# Fitting an antibody to an archaeal IrrE N-terminal-like domain

A protein surface that mixes exposed hydrocarbon with charge poses two problems at once: a binder must cover the nonpolar patches, yet replace the water it strips from polar groups. The site on this archaeal IrrE N-terminal-like domain-containing protein was such a surface, with largely hydrophobic strands, a loop rich in threonine, and helices bearing acidic side chains.

Target sequence: MVETKFDKSYVKNCIEEVVPLVEEESKLKCNLKNFGVILLSKSRLEEYTKIEDSFGGYVTGTNLFLLFNEPIGNEEATKLVLGHEVTHHAQDNSFPNFYDGVSVLEKQRKIKHDRLSPLMKLIEGDATFIERKLKEKYFKHAMMSIGESPMAPYEFFQDLDYLSWANILEKKFNGNRRDINELYTAPIEELVKIFRE

Starting antibody Fv: VH: QVQLQQSGPELVRPGVSVKISCKGSGYTFTDDDMHWVKQSHAESLEWIGVIDPEDGETNYNQKFKDKATMTVDISSSTAYLELARLTSEDSAIYYCARISKGPRLREYWGQGTLVTVSS VL: DIVMTQTPKFLLVSAGDKVTITCKASQSVDIELTWYQQKPGQSPKLLIYYVEAQYAGVPDRFTGSGYGTDFTFTISTVQAEDLAVYFCQQTFNHPRTFGGGTKVEIK

In silico complex, binder last:
């Protein structure tokens, strides 16, 4: 029995598989002819992303992806984490001004990854929505285990705020990608209204 | 077309001050930071500091804090580096470099300004 | 200040050879590591940033790797036009600091 080595080459192959799936589900384009992957310890990944319990990251404005340097579960779970980050690349590639706006707001407020920001709710809610579509259609058997935890379905490890934002987008737009993609050029006041419960 | 045009070479005596200019064109001057770098010889690059043209905020390498003063003139899209009380140790090529503020890296270098301090 | 120690200081190679340059940081710089090329008489040119990200227009033969304190820059098949001094730079902490440079000559 041959075991697949968890290294940069393995992760790059996963990204290459996921790219067309993200493009199909999001109706956004990627630009990843040449891309890089950095495998990081948990503490280094959290330090860079400023997100507690982060398993992956996308470096805005680049073709560079970050991933936890150990298997987080089965291959389908790895592909879902990467699908989330590839969605961020597709968002950034399609709406660079929106992502620049996130950076400006974070600088002004001195808060990185501000969960109260409607800009953050959109990019993470939509990425989680796409991730959910990928799971339902392609990666139904994704299972995770983190640290000493037993293997459990991927959903057990998803961020509850992200899920709630994804649910708002699905409920208000019935998954219509044109309507959701138009939000990236909408006034911030509209985003506040949409994510008000 | 992005260009950073620096002022011409300076030949000066010790003790004099010099002010180097770096004029940016082909982009919105306040969109990016301006960095200054000293090259004493082919294998010695030293970061002097950075200035944000939007508000004039600076961050200096401590080594240069009492030597260098960075300023900008937004109306002329020009950054300046002033070097005080020059000595032979200040003889070098000085570069300006435009580097993006945000996550999208845009980086352009001026052609360099040779400063020669002779006794 | 974070000291960047770059080796070797000089390489004489033939066209088609693989070039490897290393850069060590005195403390972790995470992934904030940049590689520059400076050809004779020119300003430095950005090749690679964030360890592995290629700047626009940079040929595929230029690659980087590493993490934390240990970084490697590679030219897979060196060309005659790659004659230059190469510098690493950390951007993790101010002041930003450069390595001492590696002069690459093609015989």
């Amino acid at each position: 029995m041959v075991e697949t080595k968890f290294d940069k080459s393995y992760v790059k192959n996963c990204i290459e598989e996921v790219v067309p799936l993200v493009e199909e589900e999001s109706k956004l384009k990627c630009n990843l002819k040449n891309f890089g992957v950095i495998l990081l310890s948990k503490s280094r990944l959290e330090e860079y992303t400023k997100i507690e319990d982060s398993f992956g990251g996308y470096v805005t404005g680049t073709n560079l992806f970050l991933l936890f340097n150990e298997p987080i579960g089965n291959e389908e779970a790895t592909k879902l984490v990467l699908g989330h980050e590839v969605t961020h690349h597709a968002q950034d590639n399609s709406f660079p001004n929106f992502y620049d706006g996130v950076s400006v707001l974070e600088k002004q407020r001195k808060i990185k990854h501000d969960r109260l920001s409607p800009l953050m709710k959109l990019i993470e809610g939509d990425a989680t929505f796409i991730e959910r579509k990928l799971k339902e259609k392609y990666f139904k058997h994704a299972m995770m285990s983190i640290g000493e935890s037993p293997m459990a379905p991927y959903e057990f490890f998803q961020d509850l705020d992200y899920l709630s934002w994804a649910n708002i987008l699905e409920k208000k737009f019935n998954g219509n990608r044109r309507d959701i993609n138009e939000l990236y050029t909408a006034p911030i006041e509209e985003l506040v209204k949409i994510f008000r419960e | 077309q992005v260009q950073l045009q620096q002022s011409g070479p300076e030949l000066v005596r010790p003790g004099v001050s010099v002010k180097i200019s770096c004029k940016g064109s082909g982009y919105t001057f306040t969109d990016d930071d301006m960095h200054w770098v000293k090259q004493s010889h082919a294998e010695s690059l030293e970061w002097i500091g950075v200035i944000d043209p939007e508000d004039g905020e600076t961050n200096y390498n401590q080594k240069f804090k009492d030597k260098a003063t960075m300023t900008v003139d937004i109306s002329s899209s020009t950054a300046y580096l002033e070097l005080a009380r020059l000595t032979s140790e200040d003889s070098a090529i000085y570069y300006c470099a435009r580097i993006s503020k945000g996550p999208r890296l845009r980086e352009y270098w001026g052609q360099g300004t040779l400063v020669t301090v002779s006794s | 200040d974070i000291v960047m120690t770059q080796t070797p200081k000089f390489l004489l190679v033939s066209a088609g050879d693989k070039v490897t340059i290393t850069c060590k940081a005195s403390q972790s710089v995470d992934i904030e590591l940049t590689w520059y090329q400076q050809k004779p008489g020119q300003s430095p040119k950005l090749l690679i940033y964030y360890v592995e990200a290629q700047y626009a227009g940079v040929p595929d033969r230029f690659t980087g790797s590493g993490y934390g304190t240990d970084f490697t820059f590679t030219i897979s098949t060196v060309q005659a036009e790659d004659l230059a001094v190469y510098f690493c730079q950390q951007t993790f902490n101010h002041p930003r600091t450069f390595g001492g440079g590696t002069k690459v000559e093609i015989k």

Residues are numbered sequentially along each chain, not by an antibody scheme, and antibody residues are marked heavy or light. All structures and binding changes came from a model's predictions, and none was measured.

At the start, heavy CDR-H3 met the target's loop at T60 and G61 and its acids D92 and D100. The light chain covered target I38, L40, R44, Y48, V59 and T62. Each mutant was made from, and compared with, the best design so far, called the working design.

## Light A53M

Light A53M was predicted to strengthen binding greatly. The alanine in CDR-L2 had made no steady contact, whereas methionine reached target N63 and L64. Its long, flexible, nonpolar side chain probably covered surface that a methyl group could not. Light I31 also gained contact with target V59 and light E52 with target L64, while light D60 lost a hydrogen bond to target N34. This mutant became the working design.

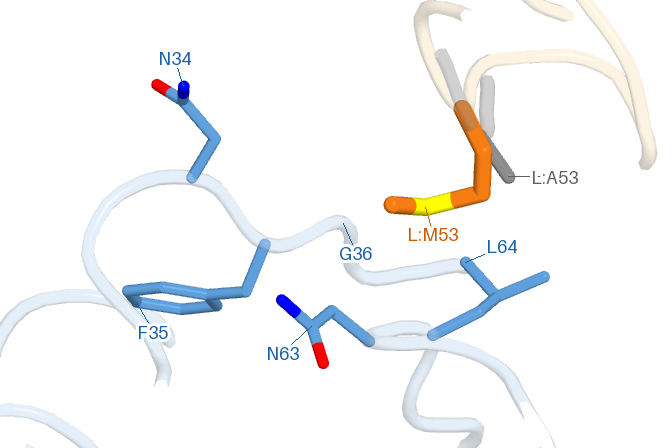
Light A53M near target N63 and L64, with the old side chain gray, the new one orange and target residues blue. In every panel, a dashed line is a polar contact in that particular model; the text follows the consensus of the predictions, so the two can differ.

## Heavy P103M + light E52D

The calculation strongly disfavored heavy P103M + light E52D. The model could not place this mutant reliably, so its contacts were unknown. Heavy P103, in CDR-H3, had rested against target T60, D100 and S103. Light E52, in CDR-L2, had formed a salt bridge with target K8, hydrogen-bonded to the V37 backbone and touched G36 and L64. Aspartate keeps the charge with less reach, and methionine frees a backbone that proline restrains; either might have mattered.

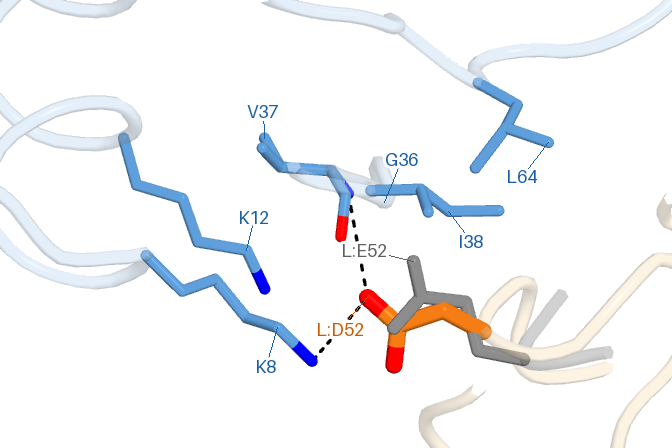
Light E52D beside target K8, G36, V37 and L64.

## Heavy P103M + light V51T

By the model, heavy P103M + light V51T was far less likely to bind. Methionine kept target T60 but lost D100 and S103. In CDR-L2, light V51 had lain against target I38, which threonine only grazed. Threonine resembles valine in shape but exchanges a methyl for a hydroxyl, a poor partner for isoleucine. Both positions lost contact, so neither could be singled out.

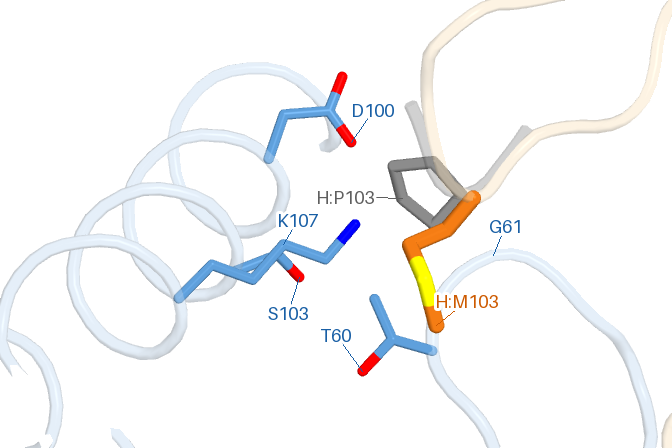
Heavy P103M with target T60, D100 and S103.

## Light V51A + M53V

Light V51A + M53V was predicted to weaken binding sharply. No dependable structure emerged. Both edits shortened nonpolar side chains in CDR-L2, one facing target I38 and the other N63 and L64, plausibly leaving the strands poorly covered.

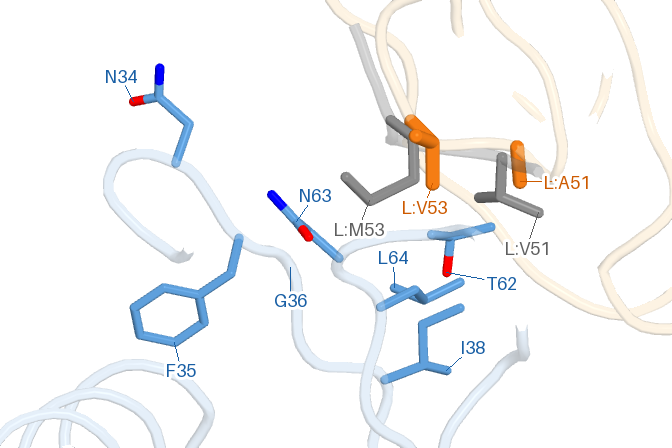
Light V51A and M53V near target I38, N63 and L64.

## Heavy P103A + light Y49R

Heavy P103A + light Y49R was also heavily disfavored by the calculation. The complex was too uncertain to interpret. Alanine removed the proline ring beside target T60, D100 and S103, while arginine put a charge at a framework position that had only brushed target T62. Their separate effects were unresolved.

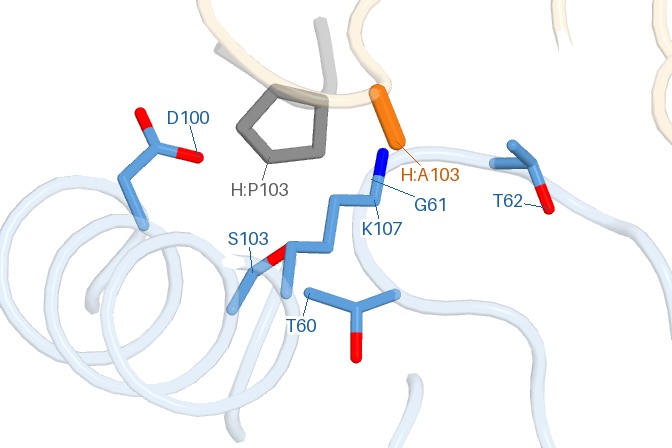
Heavy P103A near target T60, D100 and S103.

## Heavy R104K + light V51T

With heavy R104K + light V51T, predicted binding fell steeply. The model settled on no trustworthy arrangement. Heavy R104, in CDR-H3, had formed salt bridges with target D92 and D100, lain against G61 and P96, and hydrogen-bonded to the P96 backbone. Lysine keeps the charge but lacks arginine's broad array of hydrogen-bond donors. The threonine, however, had already appeared in a disfavored pair and might have contributed.

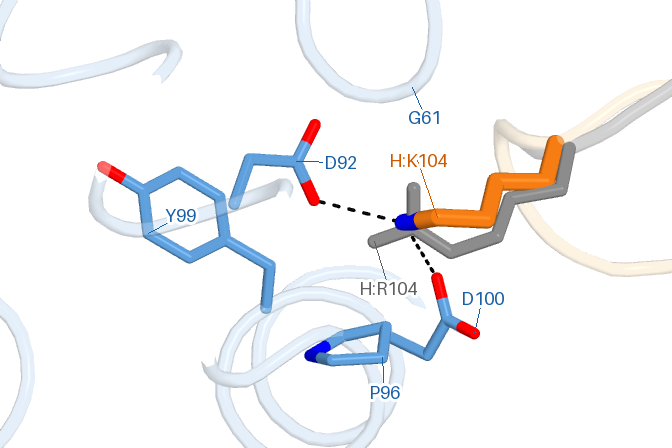
Heavy R104K with target D92, P96 and D100.

## Heavy R104Y + light Y50F

The model rated heavy R104Y + light Y50F much less likely to bind. Again it gave no reliable placement. Tyrosine could not replace the positive charge between target D92 and D100, a plausible cause. Phenylalanine also removed the hydroxyl from light Y50, the CDR-L2 residue against target V59 and T62.

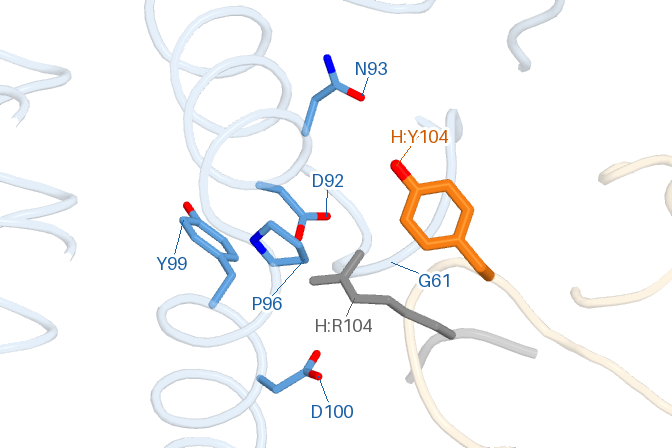
Heavy R104Y, laid onto the earlier design's pose, near target D92, P96 and D100.

## Heavy P103A + light M53V

A large predicted weakening followed heavy P103A + light M53V. Alanine held target T60 but lost D100 and S103, and valine kept L64 while exchanging N63 for T62. The unedited heavy R104 also lost its hydrogen bond to the target P96 backbone, showing how edits can disturb a contact made by another residue.

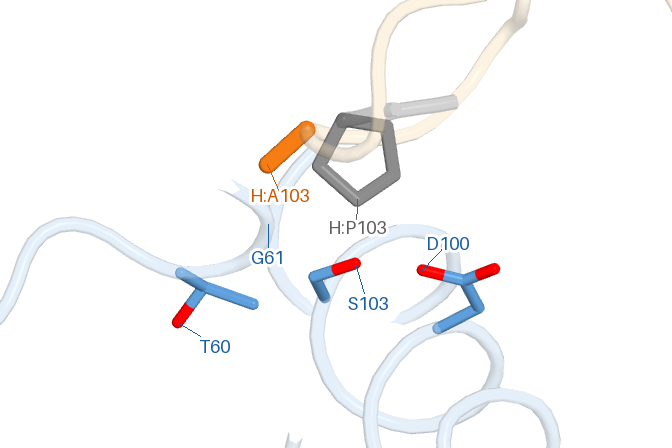
Heavy P103A beside target T60, G61, D100 and S103.

## Heavy R104G

Heavy R104G alone was strongly disfavored by the calculation. No credible complex remained. Glycine removed the side chain that had bridged target D92 and D100, and probably loosened the loop too. With no accompanying edit, the predicted loss could be assigned to this position.

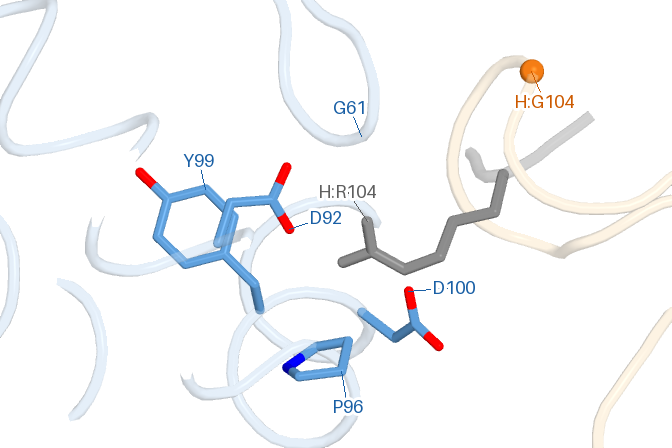
Heavy R104G near target G61, D92, P96 and D100.

## Light D30L + E52M

Light D30L + E52M was predicted to strengthen binding. In CDR-L1, light D30 had scarcely reached target Y48, and in the starting design it had sat near the like charge of target E47. Leucine nestled against both. Light M52 gave up the salt bridge to target K8 and the hydrogen bond to V37, but kept G36 and L64 and added I38. Light Y67, in the framework, gained a hydrogen bond to target E47.

Acids are costly to strip of water, and nonpolar coverage apparently outweighed the lost polar bonds, although the two edits were not separated. Both entered the working design.

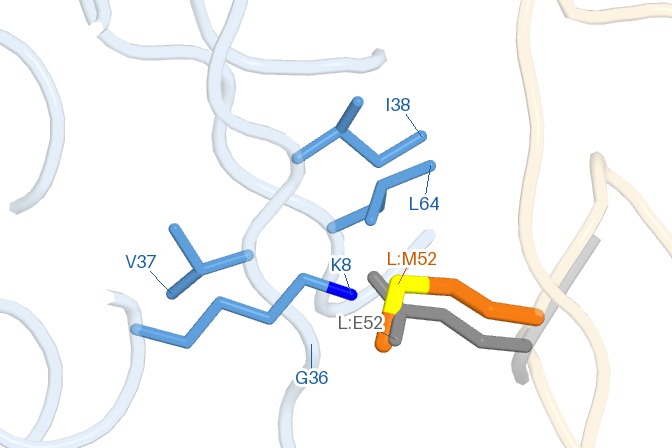
Light E52M with target K8, G36, I38 and L64.

## Heavy G102Q + light Y50N

Heavy G102Q + light Y50N left predicted binding about the same. Glutamine reached target D100 from a CDR-H3 position that had lacked steady contact. Asparagine replaced the ring against target V59 and T62 with only glancing contact at T62 and L64. A gain may have offset a loss, or both may have mattered little. Neither edit was kept.

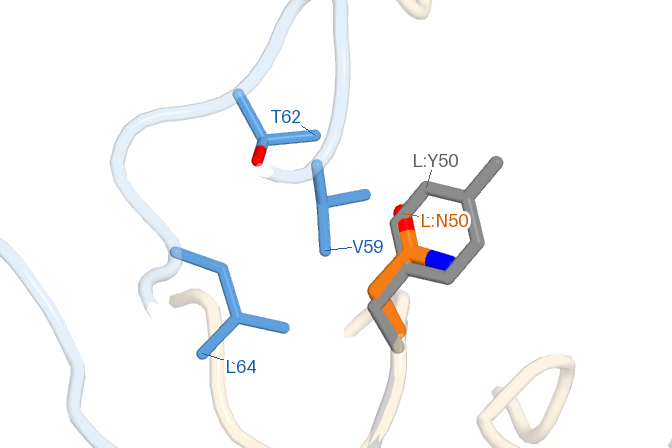
Light Y50N near target V59, T62 and L64.

## Light I31M

Light I31M made the antibody far less likely to bind, by the model. The CDR-L1 isoleucine had contacted target Y48 and V59; methionine kept Y48, lost V59 and reached I38 and L66. These new contacts did not explain so large a drop. Perhaps the compact, branched isoleucine fitted a space that a flexible chain filled poorly.

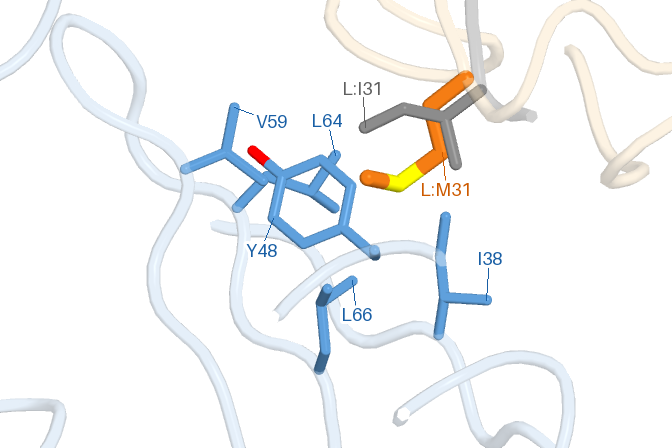
Light I31M among target I38, Y48, V59 and L66.

## Heavy G102T + light F92H

The calculation favored heavy G102T + light F92H. Threonine gained contact with target D100, while heavy P103 loosened its hold on target T60. Light position 92, in CDR-L3, made no steady contact with either side chain. Threonine offered the visible explanation, and may have stiffened CDR-H3, but an indirect effect of histidine could not be excluded. Both edits joined the working design.

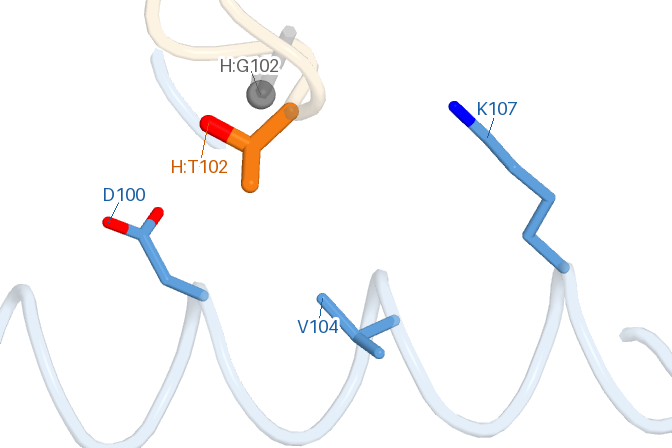
Heavy G102T near target D100, V104 and K107.

## Light Y49H + M53I

Light Y49H + M53I was predicted to weaken binding. Histidine lost the tyrosine's faint contact with target T62, and isoleucine retained L64 but not N63. Like valine, isoleucine branches close to the backbone, and both missed N63. This suggested that methionine's reach mattered, though neither replacement was tested alone.

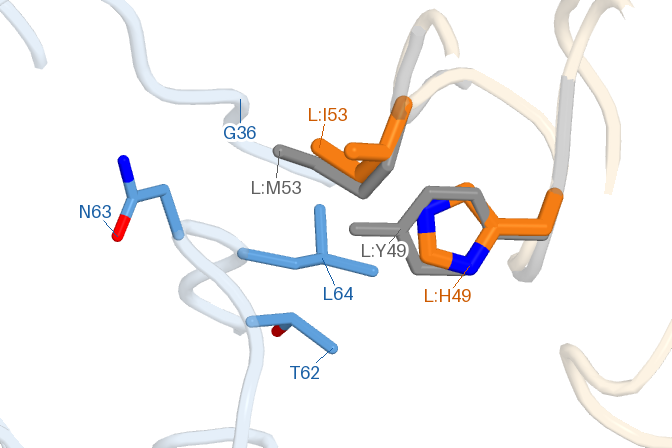
Light Y49H and M53I beside target T62, N63 and L64.

## Heavy P103I + light Y50H

Heavy P103I + light Y50H was less likely to bind, according to the model. Isoleucine pressed more closely against target T60, G61 and S103 than proline now did, and histidine preserved contact with T62. However, heavy R104 lost contact with target G61. Bulk next door may have displaced the arginine, but the histidine's share was unknown.

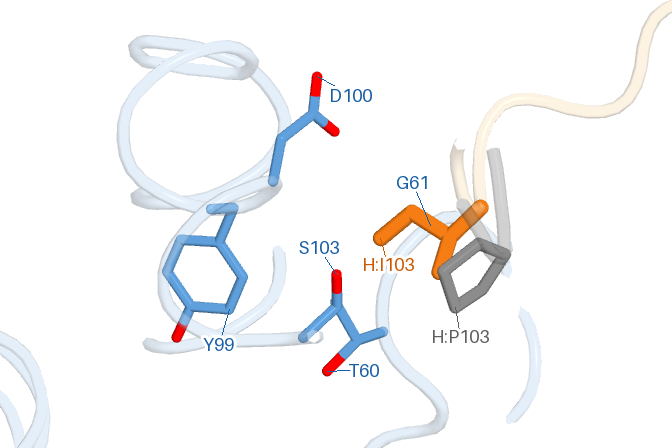
Heavy P103I with target T60, G61 and S103.

## Heavy R104K

On its own, heavy R104K was disfavored by the calculation. Lysine preserved the salt bridges to target D92 and D100 and the contacts with G61 and P96, but lost the hydrogen bond to the P96 backbone. Charge thus seemed to be only part of arginine's contribution, with its flat guanidinium group serving the backbone as well as the acids. The working design kept arginine.

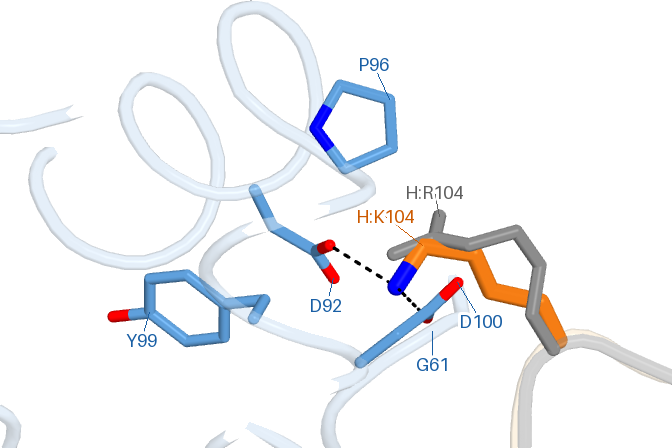
Heavy R104K near target G61, D92, P96 and D100.

## The resulting design

The best design carried heavy G102T and light D30L + E52M + A53M + F92H. It had a confidently modelled interface and was far more likely to bind than the start, by the model.

Final sequence: VH: QVQLQQSGPELVRPGVSVKISCKGSGYTFTDDDMHWVKQSHAESLEWIGVIDPEDGETNYNQKFKDKATMTVDISSSTAYLELARLTSEDSAIYYCARISKTPRLREYWGQGTLVTVSS VL: DIVMTQTPKFLLVSAGDKVTITCKASQSVLIELTWYQQKPGQSPKLLIYYVMMQYAGVPDRFTGSGYGTDFTFTISTVQAEDLAVYFCQQTHNHPRTFGGGTKVEIK

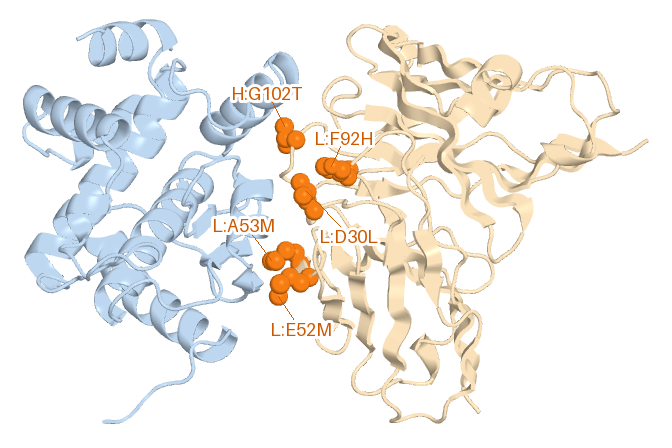
The whole final complex, with the target pale blue, the antibody pale orange and side chains that differ from the start as orange spheres.

## What this target wants

On the acidic side, the predictions favored arginine at heavy 104, pairing with target D92 and D100 and bonding to the P96 backbone. Beside it, heavy T102 touched target D100 and the backbone of heavy K101 hydrogen-bonded to target K107.

Across the strands and neighboring helix, they favored nonpolar side chains of the right shape: methionines at light 52 and 53 over target G36, I38, N63 and L64, leucine at light 30 against E47 and Y48, and isoleucine at light 31 against Y48 and V59. Light Y67 completed the interface at target L40, R44 and E47, and light Y50 at T62.

The predictions argued against replacing heavy R104, even with lysine, and against methionine at light 31. Paired edits also suggested keeping heavy P103 and light V51, and avoiding acids at light 30 and 52 or shorter, branched residues at light 53. Overall, the model preferred a close hydrophobic fit from the light chain and a precisely placed positive charge from the heavy chain.